# Nanobody mutants against ferrous iron transport protein A

The target was ferrous iron transport protein A from a Bacillota bacterium.

Target sequence: MPLPFAPIGKQLRIVKIRGEEKNNKHLAALGLVPGESILLMSEQNGAVVINVKESRLGLDRAVSMGIEVVVIA

Starting nanobody, numbered sequentially along the chain: QVQLQESGGGLVQPGGSLRLSCAASGSSLRGYAVGWYRQAPGKQRELVAAIFTSGGTDYADSVKGRFTISRDNAKNTVYLQMNSLKPEDTAVYYCTAARQSSPVEYWGQGTQVTVSS

Modelled complex:
């Protein structure tokens, strides 16, 4: 499911990141890669706040909709 | 539980239009985010359109300006208006629904869209 569709407060695993290579490299530098676990903190109209590792990160709709996740807990 | 049923698929010529419907039963789609995926033969499923509970929408670049997603809560139905159809739009189209209070994602059985001269 797209990241903004995911349940709030559940552990998620990134399964796929769609988009241009340079944008994907930017996300990877922030720790957002397939296999990484994240937590969705909030969602508003596709824009999200997530926890990745020990950091809170805001993603706009264009970025967040390109991140496919599954619920792991 | 929510059950989703797509309808409105069919055969259409290039440049034509179709309107897909995703009708829900068992529960209201109010409070659900709804997406349309498509899967062409030999390809992975791709998200083509989404409508959030807030009414905001999002589209894949390949369909922007041609496809419009809309919601009618009174009919418990989400629509995909597909204009200026191309052979590349040929796929099985699936609607999905999810809500942020649950890990469950609901899927319809799909409707075939074929764009061919």
């Amino acid at each position: 499911m797209p990241l903004p569709f995911a349940p709030i407060g559940k552990q998620l695993r990134i399964v796929k990141i769609r988009g241009e290579e340079k944008n994907n490299k930017h996300l990877a530098a922030l720790g957002l890669v397939p296999g990484e676990s994240i937590l969705l903190m909030s969602e508003q109209n596709g824009a999200v706040v997530i926890n990745v590792k020990e950091s809170r990160l805001g993603l706009d709709r264009a970025v967040s909709m390109g991140i496919e996740v599954v619920v792991i807990a | 539980q929510v059950q989703l049923q797509e309808s409105g698929g069919g055969l259409v010529q290039p440049g034509g239009s179709l309107r897909l419907s995703c009708a829900a039963s068992g529960s209201s789609l109010r409070g659900y985010a709804v997406g349309w995926y498509r899967q062409a033969p030999g390809k992975q499923r791709e998200l083509v359109a989404a409508i959030f509970t807030s009414g905001g929408t999002d589209y894949a670049d390949s369909v922007k300006g041609r496809f419009t997603i809309s919601r009618d809560n009174a009919k418990n139905t989400v629509y995909l208006q597909m204009n200026s159809l191309k052979p590349e739009d040929t796929a099985v189209y699936y609607c999905t629904a999810a809500r942020q209070s649950s890990p469950v994602e609901y899927w319809g059985q799909g409707t075939q869209v074929t764009v061919s001269s």

All structures and changes in binding were predicted, not measured.

## 1. Q100W

Q100W was evaluated for its effect on binding, and the predicted call was strongly unfavorable. In CDR3, Q100 had hydrogen-bonded to the target backbone at P4, A6 and I8. The mutant could not be placed reliably, perhaps because a bulky indole fitted this polar site poorly. The starting design remained the incumbent.

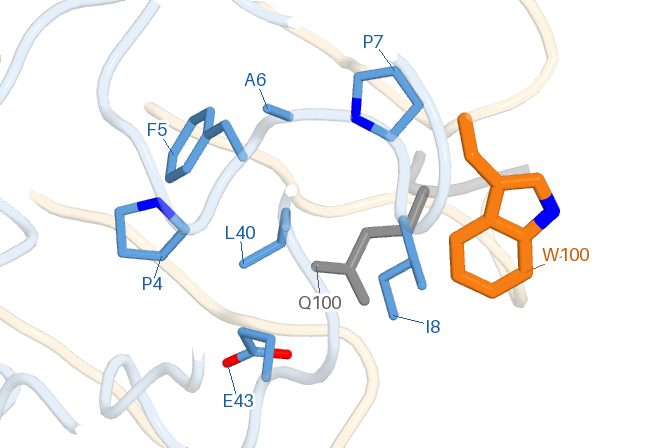
Q100W near target P4, A6 and I8, with the old side chain gray, the new one orange and target residues blue. Only one of the repeated predictions is pictured each time, with dashes for its possible hydrogen bonds; some don't hold up in repeat predictions, and the text doesn't count them.

## 2. P103M and E105M

After P103M and E105M, predicted affinity was lower, and the incumbent stayed. In CDR3, P103 had rested against target V71, and E105 against target M1. Methionines might have suited these nonpolar partners, but no dependable complex emerged to show what was lost.

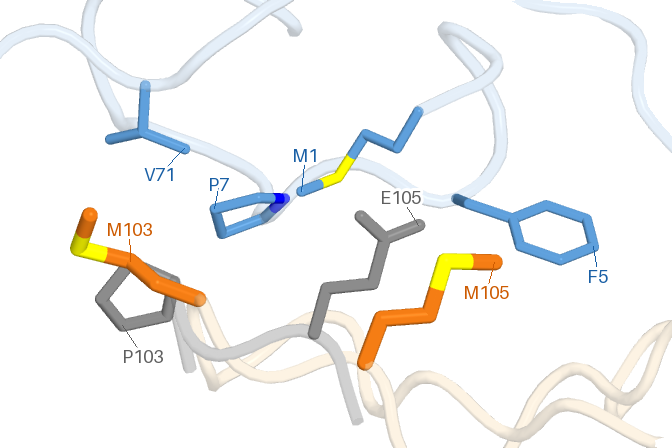
P103M and E105M beside target M1 and V71.

## 3. D58E and P103I

Relative to the incumbent, D58E with P103I was predicted to bind far worse and was dropped. D58 in CDR2 had lain against target R61 and M65, and P103 against target V71. The mutant's placement was uncertain, so either the longer acid or the loss of proline's rigidity could have been responsible.

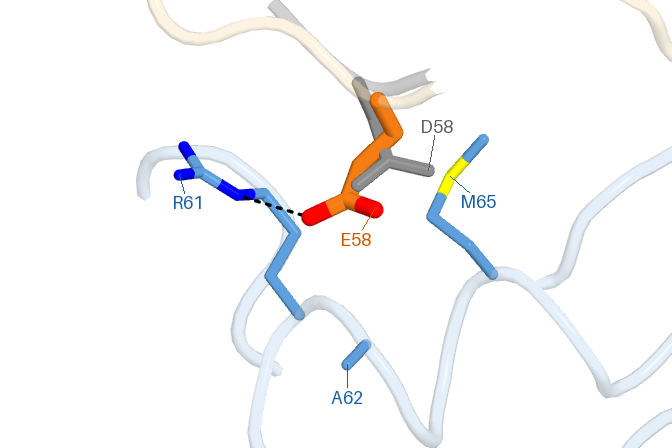
D58E beside target R61, A62 and M65.

## 4. G56A and T57D

The computed call on G56A with T57D was neutral, and the incumbent was retained. These CDR2 positions had made backbone hydrogen bonds to target N45 and R61, respectively, whereas both new residues only grazed R61. Binder Q44 also lost its bond to target K16. The contacts did not explain why these losses cost so little.

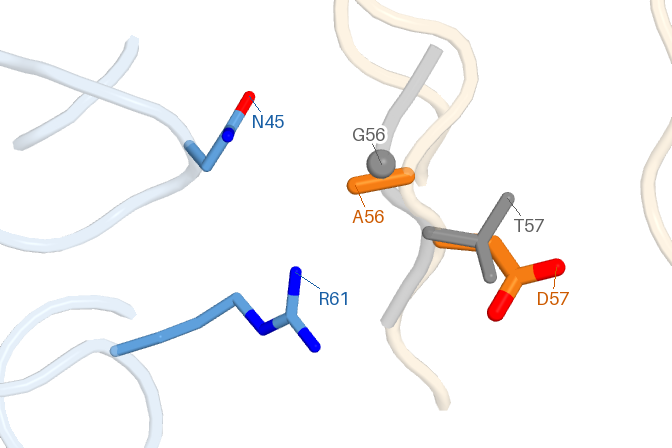
G56A and T57D beside target N45 and R61.

## 5. T57E and A98Y

After T57E and A98Y, modelled affinity was about the same, and neither edit was kept. Binder E57 preserved the bond to target R61, which ran through the binder's backbone. In CDR3, Y98 maintained alanine's contact with target F5 and also reached M1, without evident net benefit.

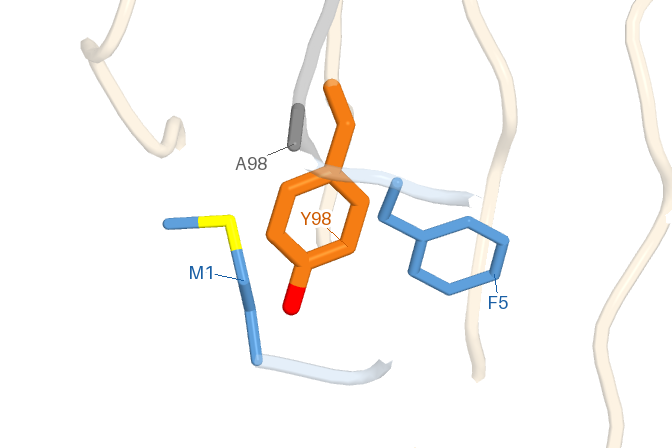
A98Y beside target M1 and F5.

## 6. A33W and S102I

Compared with the incumbent, A33W with S102I was expected to bind much more weakly and was discarded. A33 in CDR1 had sat against target F5, while S102 in CDR3 only brushed target P7. No reliable binding geometry emerged. Tryptophan may have crowded F5, although its effect was not isolated.

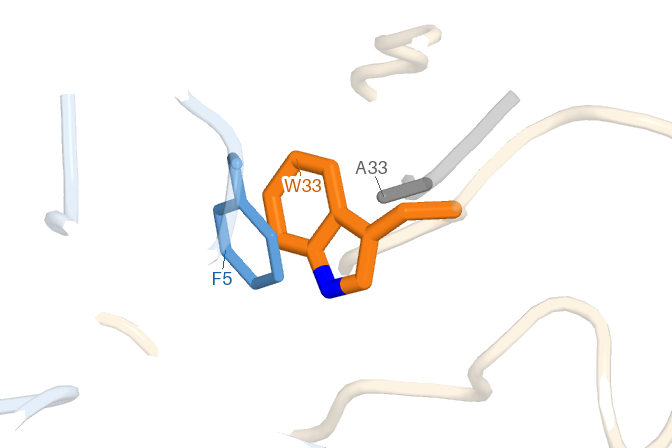
A33W beside target F5.

## 7. A98L

A98L was evaluated alone, and the prediction was strongly unfavorable, so alanine stayed. Binder A98 had contacted target F5, but the leucine mutant had no trustworthy placement. Size alone was a poor explanation, since tyrosine had been tolerated alongside T57E. Leucine's branched shape may have fitted less well than a flat ring.

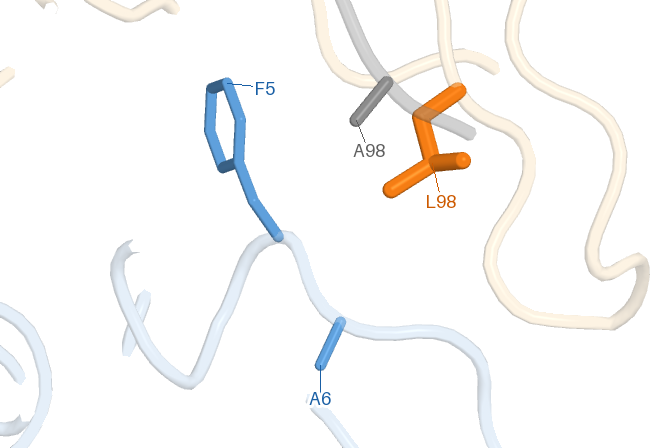
A98L beside target F5 and A6.

## 8. F52Y and G56S

After F52Y and G56S, predicted affinity was far lower, and the incumbent stood. F52 in CDR2 had nestled among target P4, F5, N45, G46, R61 and M65, while G56's backbone bonded to target N45. The mutant's position was unresolved. Burying a hydroxyl or losing glycine's flexibility were both plausible costs.

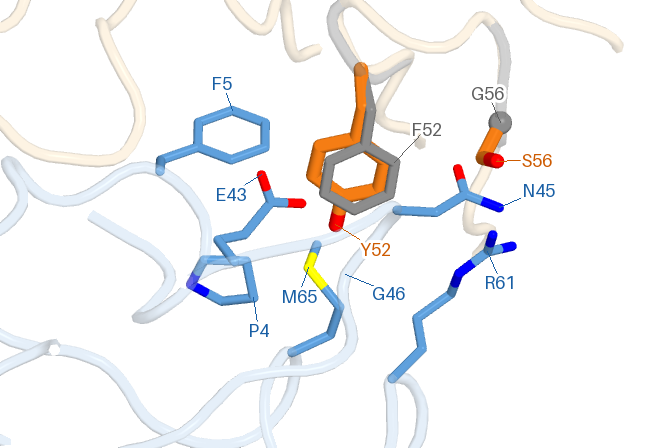
F52Y and G56S laid onto the earlier design's pose, near target F5, N45, R61 and M65.

## 9. R99Y and E105L

Relative to the incumbent, R99Y with E105L was computed to bind far worse and was set aside. In CDR3, R99 had skimmed target F5, and E105 had leaned on target M1. Both edits removed charges, but without a credible complex the contacts offered no explanation.

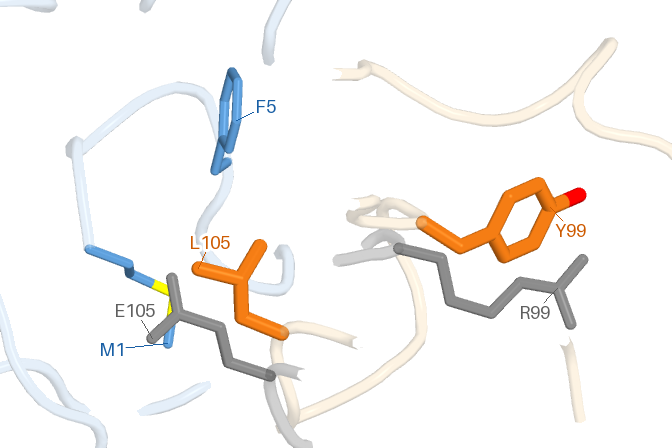
R99Y and E105L beside target M1 and F5.

## 10. A33G and F52I

The predicted call on A33G with F52I was favorable, and this mutant became the incumbent. Binder G33 only grazed target F5, while I52 kept target F5, N45 and M65 from phenylalanine's wider patch. Elsewhere, binder D58 gained a salt bridge to target R18, Y37 a bond to target M1's backbone, and L47 contact with target E68, although other contacts lapsed. The smaller side chains may have let the nanobody settle differently, but neither edit could be credited alone.

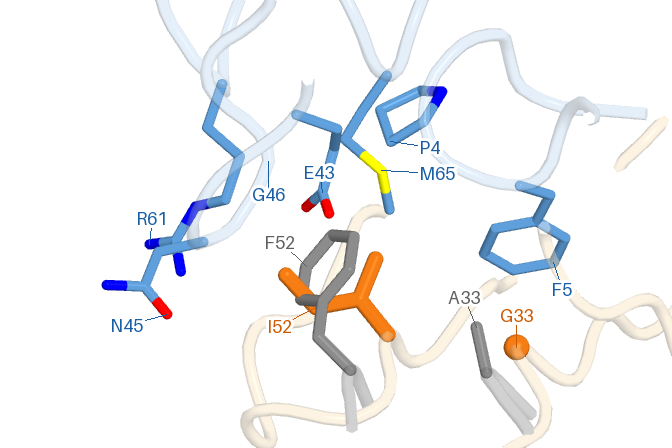
A33G and F52I beside target F5, N45 and M65.

## 11. G31Y and I52L

After G31Y and I52L, modelled affinity was higher, and both were carried forward. Binder L52 retained target F5, N45 and M65 and added G46 and R61, while binder A50 regained target F5. The recent Y37 and L47 contacts of the binder disappeared. Position 31 in CDR1 had no persistent target contact before or after, making leucine's shape the likelier, though unproven, cause.

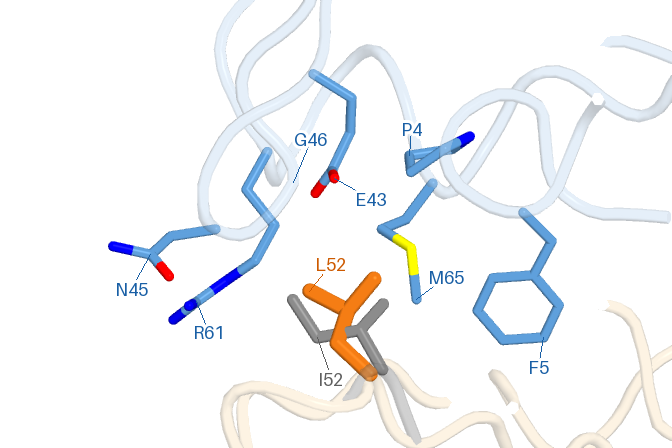
I52L among target F5, N45, G46, R61 and M65.

## 12. Q100N

Against the incumbent, Q100N was predicted to bind better and took its place. In this background, binder Q100 had touched target I8 but hydrogen-bonded only to the backbone of target P4. N100 kept both interactions and added a bond to target A6's backbone and a backbone-to-backbone bond with I8. Being one methylene shorter probably let the amide and the loop backbone engage together.

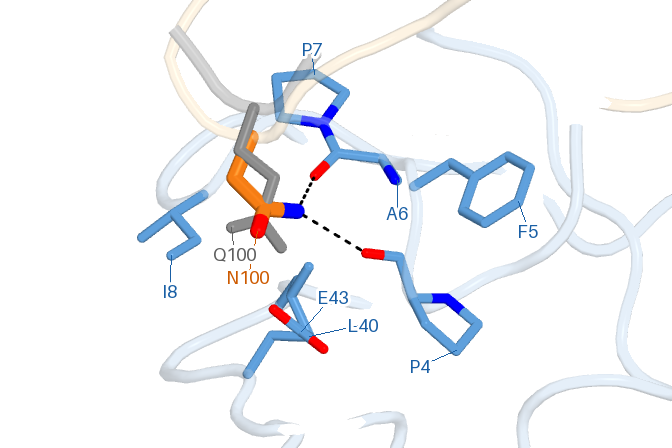
Q100N beside target P4, A6 and I8.

## 13. S28I and N100Q

The computed call on S28I with N100Q was strongly unfavorable, and the incumbent stayed. Binder position 28 made no lasting target contact with either residue. Glutamine at 100 reached target E43 but gave up the bonds to A6 and I8. Given the preceding mutant, this reversal probably explained at least part of the decline.

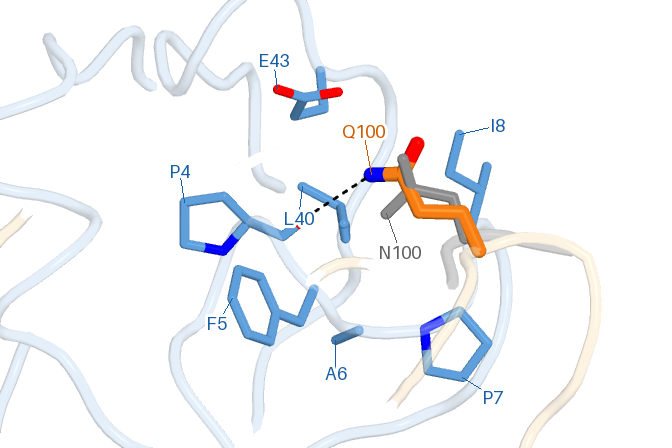
N100Q beside target P4, A6, I8 and E43.

## 14. G33I and N100H

After G33I and N100H, expected affinity was much lower, and both were dropped. The mutant could not be positioned with confidence. Isoleucine may have crowded target F5, which glycine had only brushed, or histidine's ring may have failed to reproduce asparagine's bonds to the target backbone.

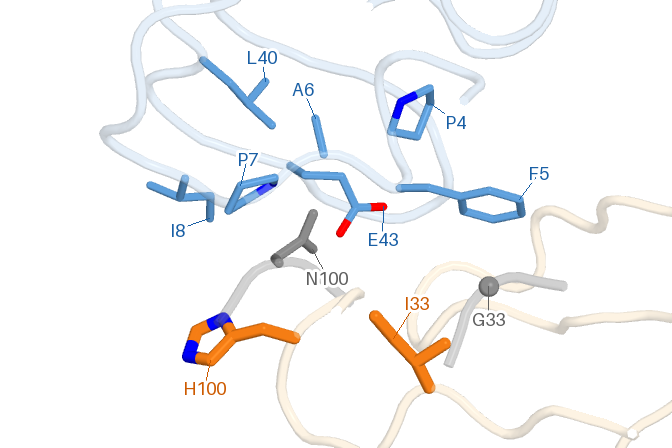
G33I and N100H beside target P4, F5, A6 and I8.

## 15. R99S and N100R

Relative to the incumbent, R99S with N100R was predicted to bind far worse and was discarded. Binder R100 kept the bonds to target P4 and A6 and formed a salt bridge with E43, but lost the backbone bond to I8. Binder S99 shed faint contacts with target A6 and P7. The new charge pair apparently could not offset the other changes in CDR3.

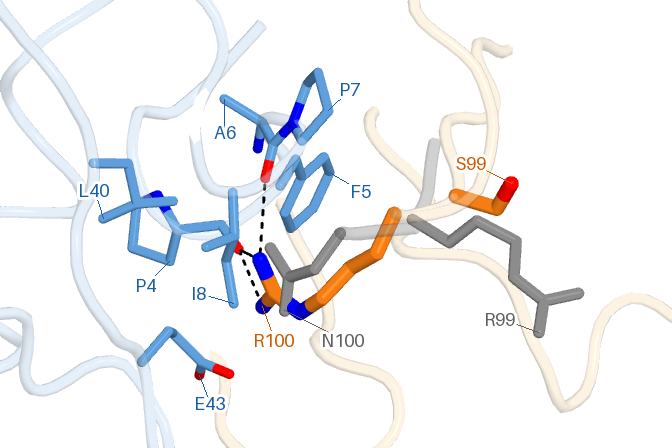
R99S and N100R beside target A6, P7, I8 and E43.

## 16. G33Q and E105P

The modelled call on G33Q with E105P was strongly unfavorable, leaving the incumbent unchanged. Binder Q33 pressed against target F5 and bonded to target E43 and the P4 backbone. However, binder L52 lost target G46 and M65, and P105 scarcely reached target M1. Glutamine may have displaced CDR2, or proline may have distorted CDR3.

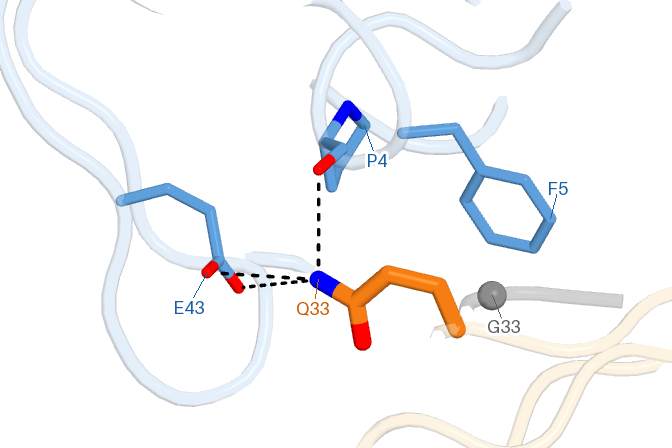
G33Q beside target P4, F5 and E43.

## 17. G33D and N100R

After G33D and N100R, predicted affinity was far lower, and neither was kept. The edits put an acid near nonpolar target F5 and replaced the compact amide that had bonded to target P4 and A6. Either could have hurt, and no dependable complex was available to distinguish them.

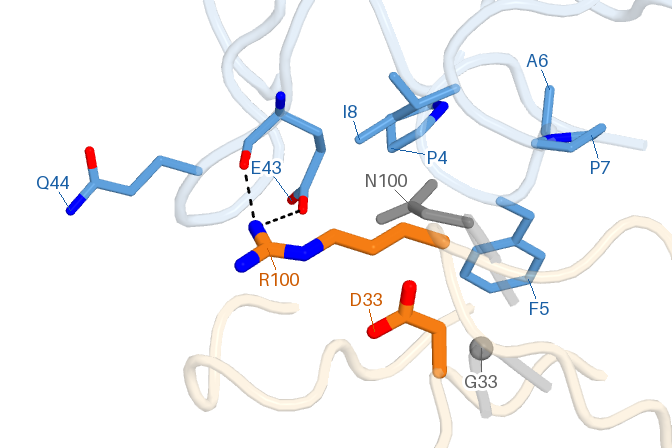
G33D and N100R beside target P4, F5, A6 and E43.

## What the predictions favored

The best design was mutant 12, carrying G31Y, A33G, F52L and Q100N relative to the start. It was predicted to bind far better than the starting nanobody, with a confidently modelled interface.

Final sequence: QVQLQESGGGLVQPGGSLRLSCAASGSSLRYYGVGWYRQAPGKQRELVAAILTSGGTDYADSVKGRFTISRDNAKNTVYLQMNSLKPEDTAVYYCTAARNSSPVEYWGQGTQVTVSS

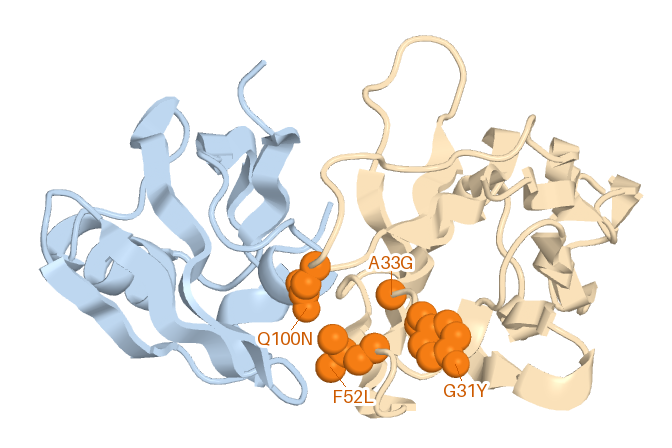
The final complex, with the target pale blue, the binder pale orange and side chains that differ from the start as orange spheres.

The predictions favored a short amide at binder position 100, where asparagine engaged the target backbone at P4, A6 and I8. They also favored a medium-sized aliphatic residue at binder position 52, with leucine against target F5, G46, R61 and M65, accompanied by glycine at 33. Around these, binder D58 paired with target R18, framework Y37 and L47 met target M1, P2 and E68, and binder P103 and E105 covered target V71 and M1.

The predictions disfavored tryptophan at binder position 100 and leucine at 98. Mutants that enlarged position 33, put histidine or arginine at 100, or replaced R99, P103 or E105 also fared worse, although each carried a second edit. Overall, compact side chains that fitted together were favored over longer ones that reached extra target residues.